# Side-chain replacements in a minibinder against a bacterial DGC domain-containing protein

The surface covered by the binder was a largely helical face of a bacterial DGC domain-containing protein, where nonpolar side chains lay beside charged and polar ones. The 90-residue minibinder rested its first helix along this face, and its second helix touched one edge. All structures were predicted, and every binding outcome was computed from those models rather than measured.

Target sequence: MSHSYETKPLVYACSGCSNVAQLANDLAVVMDREGLAEMSCIAGVGGKVKQLVKVAQSGRPILAVDGCPLNCVKQTLATVDVVPTWHLELTALGYKKRDHENCDLGDAYQLLQKVHSDVLPQLTKQQGIRH

Starting binder sequence: SVFERAVERLVRLFALSVMLRIIRFESEFKEADPEDRPEVVEEFKRAIKRITRRFVRDLIALASGGDGDGDDDDGDDDRGFRDRFRRRRR

Modelled complex:
Amino acid sequence: MSHSYETKPLVYACSGCSNVAQLANDLAVVMDREGLAEMSCIAGVGGKVKQLVKVAQSGRPILAVDGCPLNCVKQTLATVDVVPTWHLELTALGYKKRDHENCDLGDAYQLLQKVHSDVLPQLTKQQGIRH
Amino acid sequence: SVFERAVERLVRLFALSVMLRIIRFESEFKEADPEDRPEVVEEFKRAIKRITRRFVRDLIALASGGDGDGDDDDGDDDRGFRDRFRRRRR
């Protein structure tokens, strides 16, 4: 595993009931669609689906994105002995939880800049061929 | 309304995709050797075209009753229900 030629990072996102959970999910979807990470199913990890637990335990870098302080994504990974490489909790970044509004795009842009500056350089410096 | 929220999400996903690709392009261009920069620009153009085409496809699917799922078609166009039907009528 330590010298696998292609290991896209994994991203897991909160699928909870708030706008911050929506932003967390949108980030993961965008990272997957742009080829920067593979979005995997946090519900499958929580349900102990064998193939999805194996992916979570693969040793690939993991970005876990929680929308709120409950940290359901981080806690779910912990049940299968996985500690994410990077953990983002959106309310700790100053994002305000709102029930009737979508996330502000300005806040989303700042989140993307942080992900790019903090996570992506480590992932793009892996020596694998990735597409 | 449900339709309005779906449209807002599609627009947001499009905006986030473009923003992220621009952030990545800026970094890739600065990091690339000068002889590689034309390819970096061409890859960026292709990425924006793909992002835009996916967005349009998602909007069409939403207007048609939510039949599409944001399918990741490459090359020939989408393999969505409507396009598959059109191709089979040839």

Each round made one or two replacements in the binder and compared the variant with the parent, the best design up to that point.

## The two ends of the binding helix

Round 1 changed arginine 24 to lysine, and the variant's predicted grip on the target was no tighter or looser than before. Arg24, in the first helix, had packed against target Leu36, whereas lysine only grazed Leu36 and His116. Binder Arg21 gained a hydrogen bond to the backbone of target Glu34. The two long cationic side chains appeared interchangeable here, and the parent was retained.

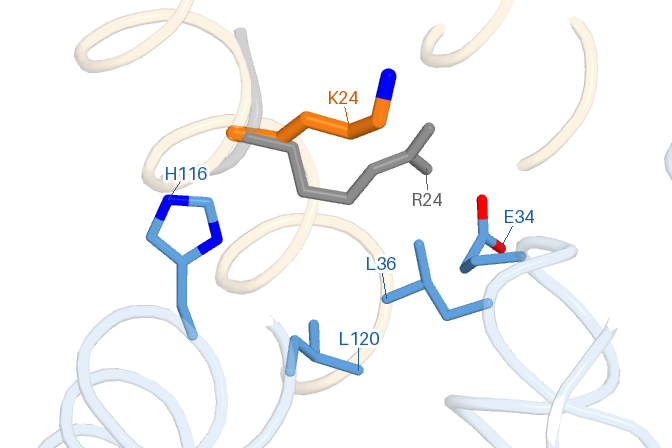
Arginine 24 to lysine near target Leu36 and His116, with the old side chain in gray, the new one in orange and target residues in blue. Only one of the repeated predictions is pictured each time, with dashes for its possible hydrogen bonds; the discussion ignores those that don't recur across predictions.

Round 2 changed arginine 9 to glutamine, and the predicted outcome was a loss of affinity. Early in the first helix, Arg9 had formed a salt bridge with target Asp26 and a hydrogen bond with Asn25. The shorter, neutral glutamine held no lasting contact, and binder Leu13 also came away from Asp26. Small gains elsewhere apparently could not offset the missing charge pair.

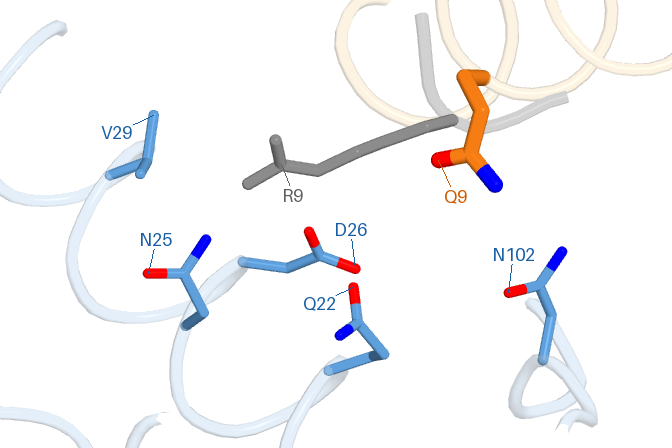
Arginine 9 to glutamine, with target Asn25, Asp26 and Val29.

In round 3, the modelled effect of arginine 12 to isoleucine, judged against the parent, was a reduction in binding. One turn beyond Arg9, Arg12 had also paired with target Asp26, while hydrogen bonding to Asn102 and lying against Leu105. Isoleucine touched only target Cys103. A short hydrocarbon can supply neither a salt bridge nor a side-chain hydrogen bond, which probably explained the decline.

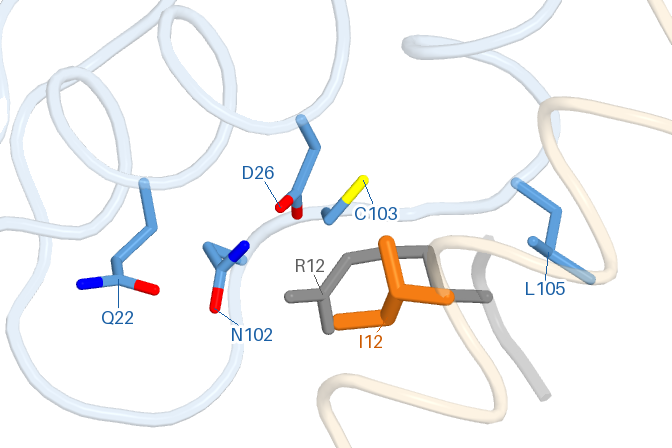
Arginine 12 to isoleucine, with target Asp26, Asn102, Cys103 and Leu105.

Round 4 changed arginine 9 to asparagine, giving a looser predicted grip than the parent's. Like glutamine, asparagine kept neither link to target Asn25 and Asp26. Both amides can donate hydrogen bonds, so polarity alone seemed insufficient without the length and charge of arginine.

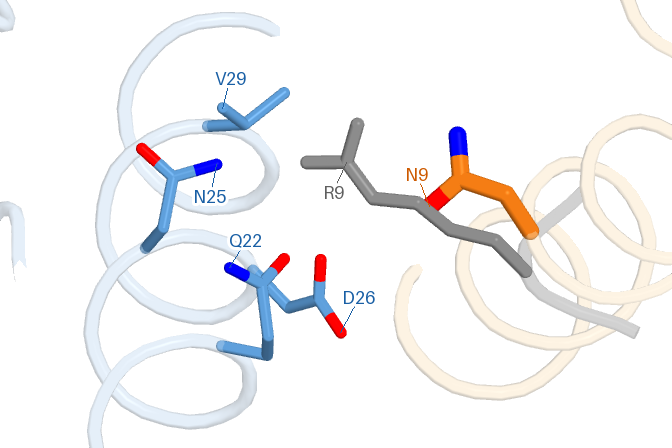
Arginine 9 to asparagine, with target Gln22, Asn25 and Asp26.

## The middle of the helical face

Round 5 changed methionine 19 to leucine, with no change in affinity predicted. Met19 had rested on target Tyr109 and Leu112. Leucine kept only Tyr109, and the binder shifted on the target. The position seemed to accept either nonpolar side chain, but the replacement was not carried forward.

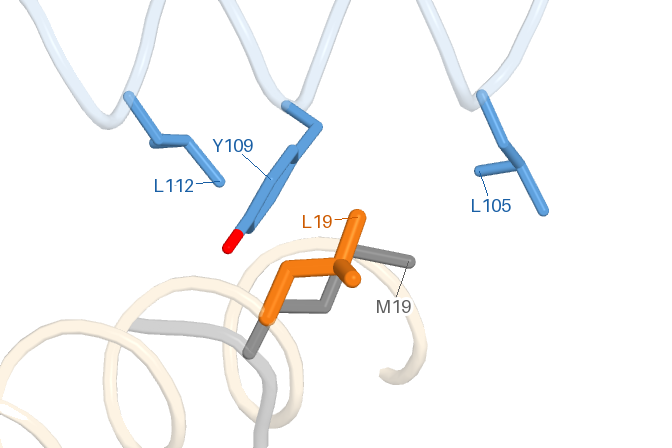
Methionine 19 to leucine, with target Leu105, Tyr109 and Leu112.

Round 6 combined arginine 12 to glutamate with leucine 16 to phenylalanine, and the computed effect on binding was a reduction. Glu12 gave up the contacts of arginine and placed a negative charge near target Asp26. Phe16 kept the leucine's packing on target Val30, Ala108 and Leu112 and added Leu23 and Asp26. Repulsion was a plausible cause, in keeping with round 3, although the two replacements could not be separated.

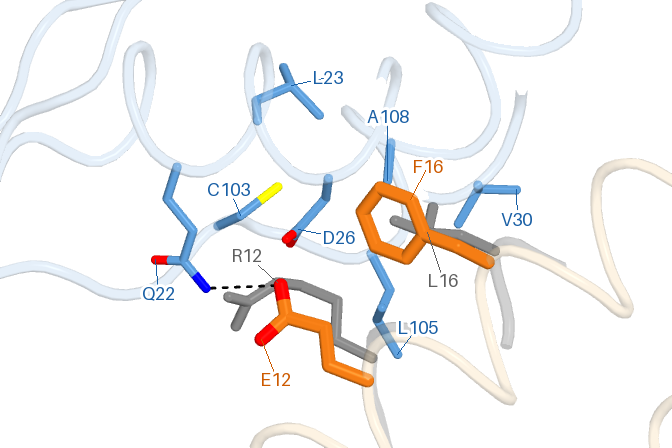
Arginine 12 to glutamate and leucine 16 to phenylalanine, with target Leu23, Asp26, Val30 and Ala108.

Round 7 paired serine 17 to arginine with glycine 70 to valine, and the modelled grip was looser than before. Ser17 had only brushed target Val30 and Glu34. Arginine packed on Val30 and Arg33 and formed a salt bridge with Glu34, but brought its charge close to that of Arg33, against which binder Arg54 no longer packed. Position 70, in a loop, made no stable target contact in either form. Crowding of positive charges may have outweighed the new bridge, though a contribution from the loop was not excluded.

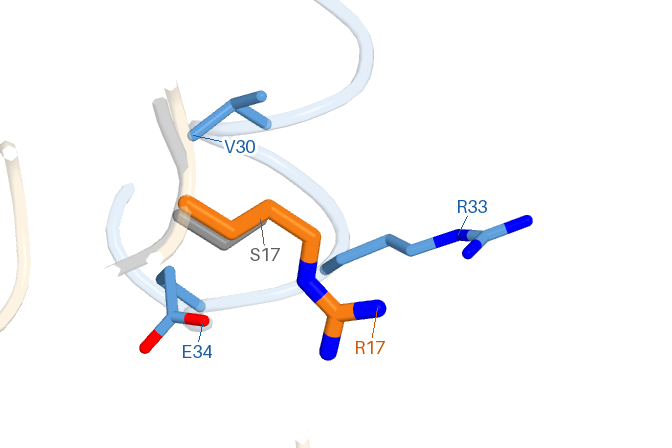
Serine 17 to arginine, with target Val30, Arg33 and Glu34.

Round 8 made two replacements, isoleucine 23 to aspartate and aspartate 72 to lysine, and the predicted outcome was a large loss of affinity. Ile23 had nestled among target Tyr109, Leu112, Gln113 and His116, while Asp72 lay in a loop without lasting target contact. The variant could not be placed reliably on the target. Burying a carboxylate in a packed site is costly, making Asp23 the likelier cause, although it was not tested alone.

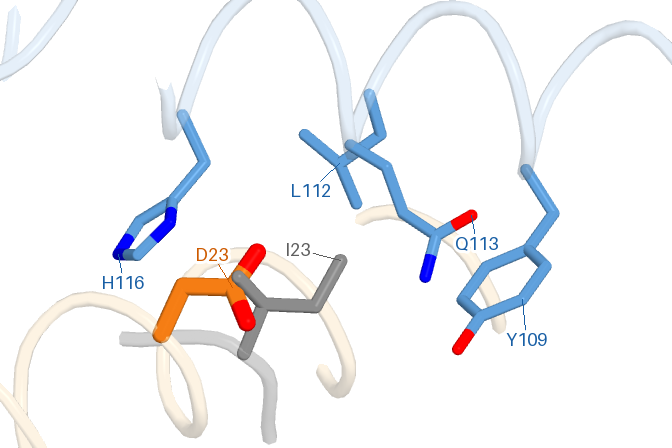
Isoleucine 23 to aspartate, with target Tyr109, Leu112, Gln113 and His116.

## The margins of the contact surface

In round 9, the effect of glutamate 8 to histidine together with arginine 24 to tyrosine was computed to be neutral. His8 just reached target Asn102, where glutamate had made no regular contact. Tyr24 kept target Leu36 and extended to His116 and Leu120, while binder Leu20 exchanged target Leu112 for Glu34. The ring's wider reach may have been offset by that neighboring loss, and the parent stayed in place.

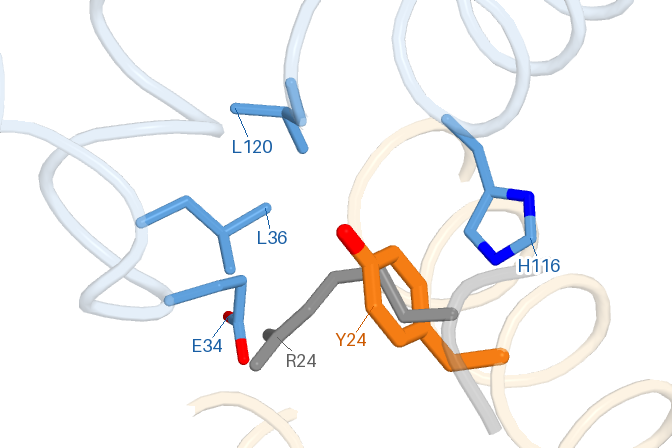
Arginine 24 to tyrosine, with target Leu36, His116 and Leu120.

Round 10 changed leucine 13 to lysine, which loosened the predicted grip. Leu13 had packed against target Asp26. Lysine did not pair with that acid and merely skimmed target Val29, while binder Arg9 lost both its salt bridge and its hydrogen bond. Another positive charge near Asp26 thus seemed to disturb the existing arrangement rather than reinforce it.

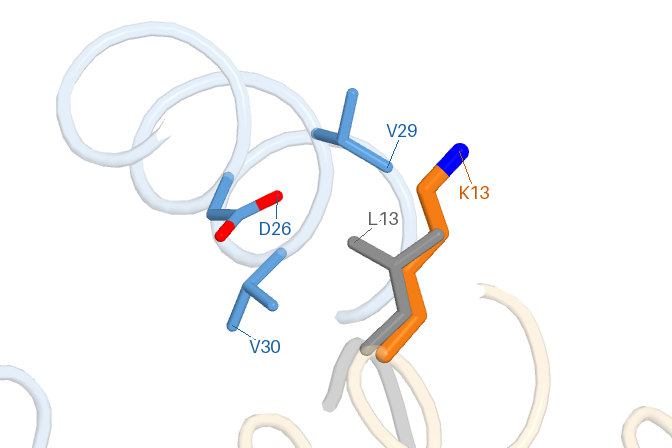
Leucine 13 to lysine, with target Asp26, Val29 and Val30.

Round 11 changed glutamate 31 to glutamine, and the predicted affinity was unchanged. Neither side chain, late in the first helix, engaged the target, so removing this charge presumably mattered little. The parent was kept.

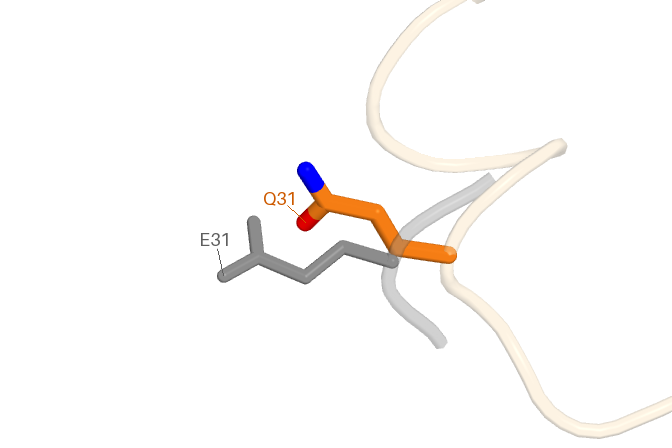
Glutamate 31 to glutamine, with no target residue close enough to be drawn.

In round 12, the modelled effect of arginine 24 to isoleucine was an improvement in binding, and the variant became the parent. Isoleucine packed on target Leu36, as arginine had. Binder Leu20 gained contact with target Glu34, and binder Arg21 hydrogen bonded to its backbone, but each of these had also appeared in variants that did not improve. The contacts therefore explained little. A compact aliphatic side chain may simply have suited Leu36 better than arginine, lysine or the bulkier tyrosine.

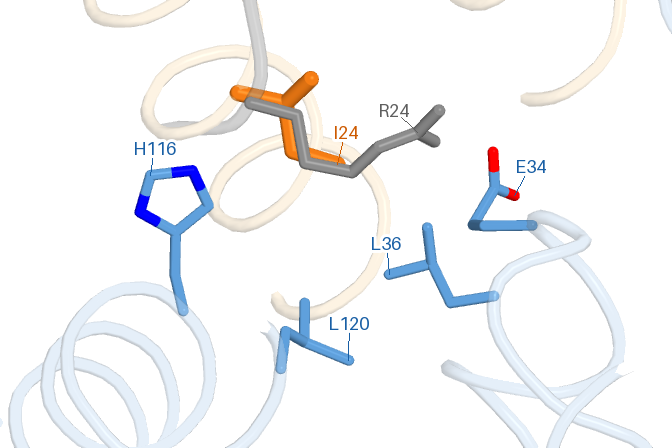
Arginine 24 to isoleucine, with target Glu34, Leu36, His116 and Leu120.

## The nonpolar patch around target Leu112

Round 13 changed isoleucine 23 to leucine, and the computed grip was about as tight as the parent's. Leucine retained target Tyr109, Leu112, Gln113 and His116, and its backbone formed a hydrogen bond with His116. The binder shifted, and its Ile24 reached target Leu120. Either isomer appeared to fill the site adequately, and isoleucine was retained.

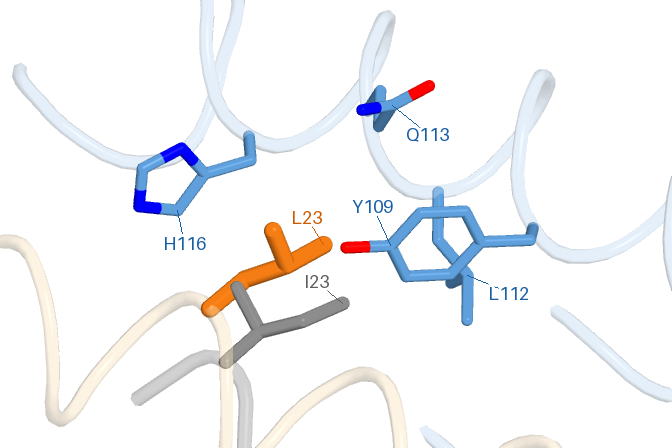
Isoleucine 23 to leucine, with target Tyr109, Leu112, Gln113 and His116.

Round 14 changed leucine 20 to arginine, for which a large loss of affinity was predicted. Leu20 had sat in the heart of the interface, against target Val30, Glu34, Leu36 and Leu112. With arginine, the model found no dependable placement for the binder. A long, charged side chain was probably incompatible with this mostly hydrophobic pocket, despite the nearby glutamate.

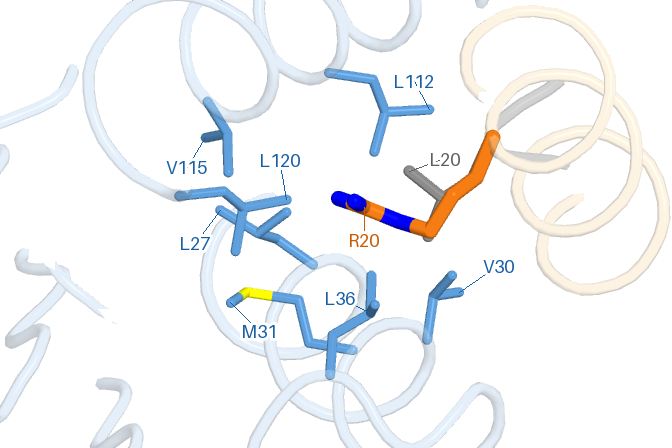
Leucine 20 to arginine, with target Leu27, Val30, Leu36 and Leu112.

In round 15, the computed effect of leucine 20 to tryptophan was a reduction in binding. The indole kept target Leu36 and Leu112 and reached Leu27, Met31, Val115 and Leu120, but gave up Val30 and Glu34. Binder Arg54 formed a salt bridge with Glu34. The broader packing did not account for the decline, though tryptophan may have been too bulky to sit comfortably. Together with round 14, this suggested that both size and hydrophobicity mattered.

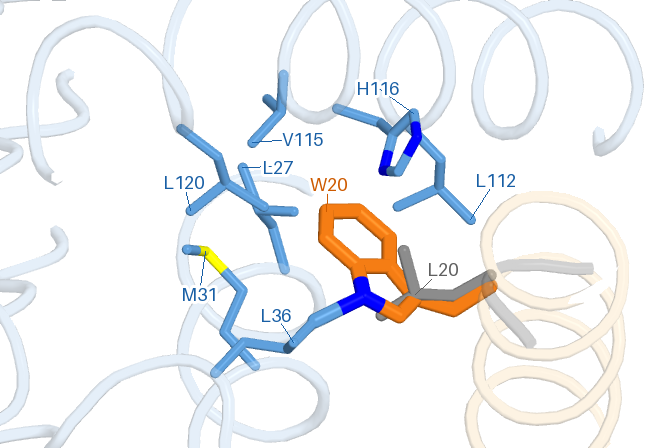
Leucine 20 to tryptophan, with target Leu27, Met31, Leu36, Leu112 and Val115.

Round 16 combined leucine 10 to isoleucine with leucine 16 to methionine. The predicted grip was tighter than before, and this variant became the parent. Position 10 had no persistent target contact with either residue. Met16 kept target Asp26, Ala108 and Leu112 but traded Val30 for Leu23, and the binder shifted, bringing its Ile24 onto target Leu120. The flexible, unbranched methionine may have fitted the surface better, but Ile10 could have influenced how the helix sat, so neither could be credited alone.

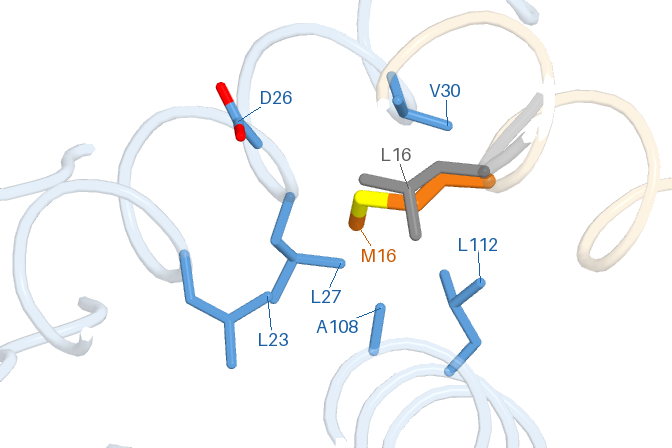
Leucine 16 to methionine, with target Leu23, Asp26, Val30, Ala108 and Leu112.

## The Asp26 edge and the second helix

Round 17 changed arginine 9 to lysine, with no predicted change in affinity. Lysine preserved the salt bridge to target Asp26 but not the hydrogen bond to Asn25. Set beside the losses with glutamine and asparagine, this implied that the charge pair was the more important interaction. Arginine remained in the parent.

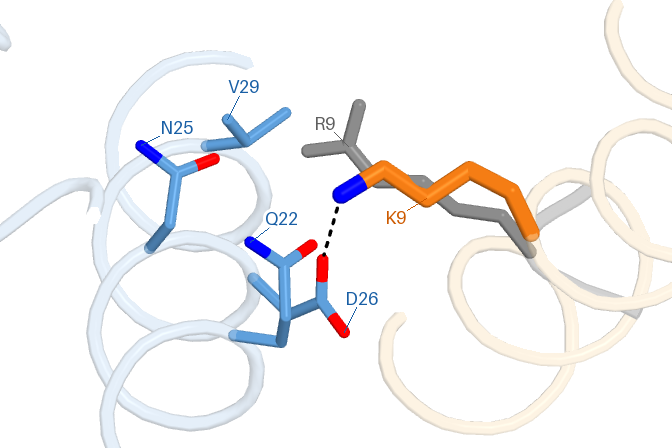
Arginine 9 to lysine, with target Asn25, Asp26 and Val29.

In round 18, the modelled effect of valine 56 to leucine was neutral. This second-helix position had no regular contact with the target before or after, and the extra carbon was apparently accommodated. The replacement was not adopted.

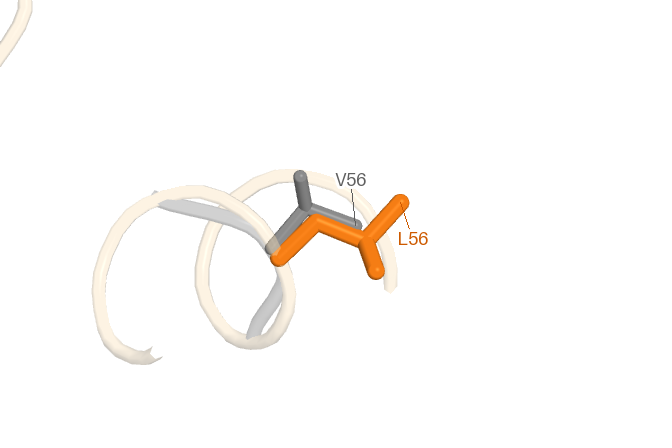
Valine 56 to leucine, with no target residue near enough to be drawn.

Round 19 changed aspartate 36 to glutamate, leaving the predicted grip where it had been. The replacement lengthened an acidic side chain in the second helix, and neither form held a contact with the target. The parent again stood.

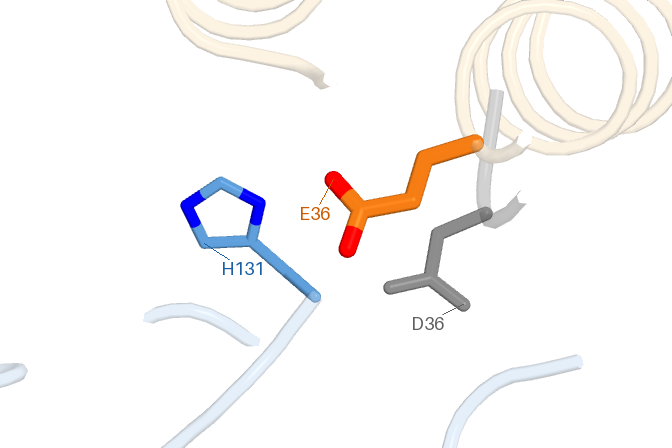
Aspartate 36 to glutamate, with target His131.

## The assembled interface

The best design overall was the round 16 variant, which carried leucine 10 to isoleucine, leucine 16 to methionine and arginine 24 to isoleucine. It was predicted to bind far better than the starting design, with a confidently modelled interface.

Final binder sequence: SVFERAVERIVRLFAMSVMLRIIIFESEFKEADPEDRPEVVEEFKRAIKRITRRFVRDLIALASGGDGDGDDDDGDDDRGFRDRFRRRRR

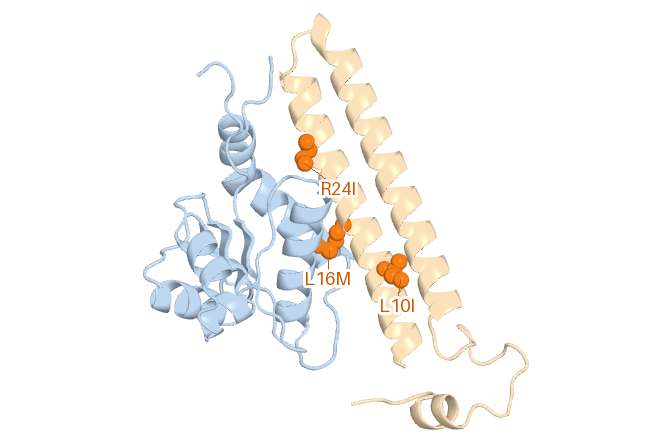
The whole final complex, with the target in pale blue, the binder in pale orange and the side chains that differ from the start as orange spheres.

The predictions favored a helix that presented medium-sized nonpolar side chains along the target's hydrophobic patch. Binder position 20 was best served by leucine, against target Val30, Leu36 and Leu112. Position 23 accepted isoleucine or leucine, and position 19 methionine or leucine, both beside target Tyr109. Isoleucine was preferred at position 24, and methionine at position 16 was favored in combination with Ile10.

Around this patch, the models favored positive charges facing the target's acids. Target Asp26 called for arginine or lysine at binder position 9 and arginine at position 12, with leucine preferred to lysine at position 13. Target Glu34 paired with binder Arg21 and Arg50 in the final model, although neither position was varied.

The predictions argued against charge or a large ring at position 20 and against losing the positive charge at position 9 or 12. Less certainly, because they came from paired replacements, they also argued against an acid at position 23 and an added arginine beside target Arg33.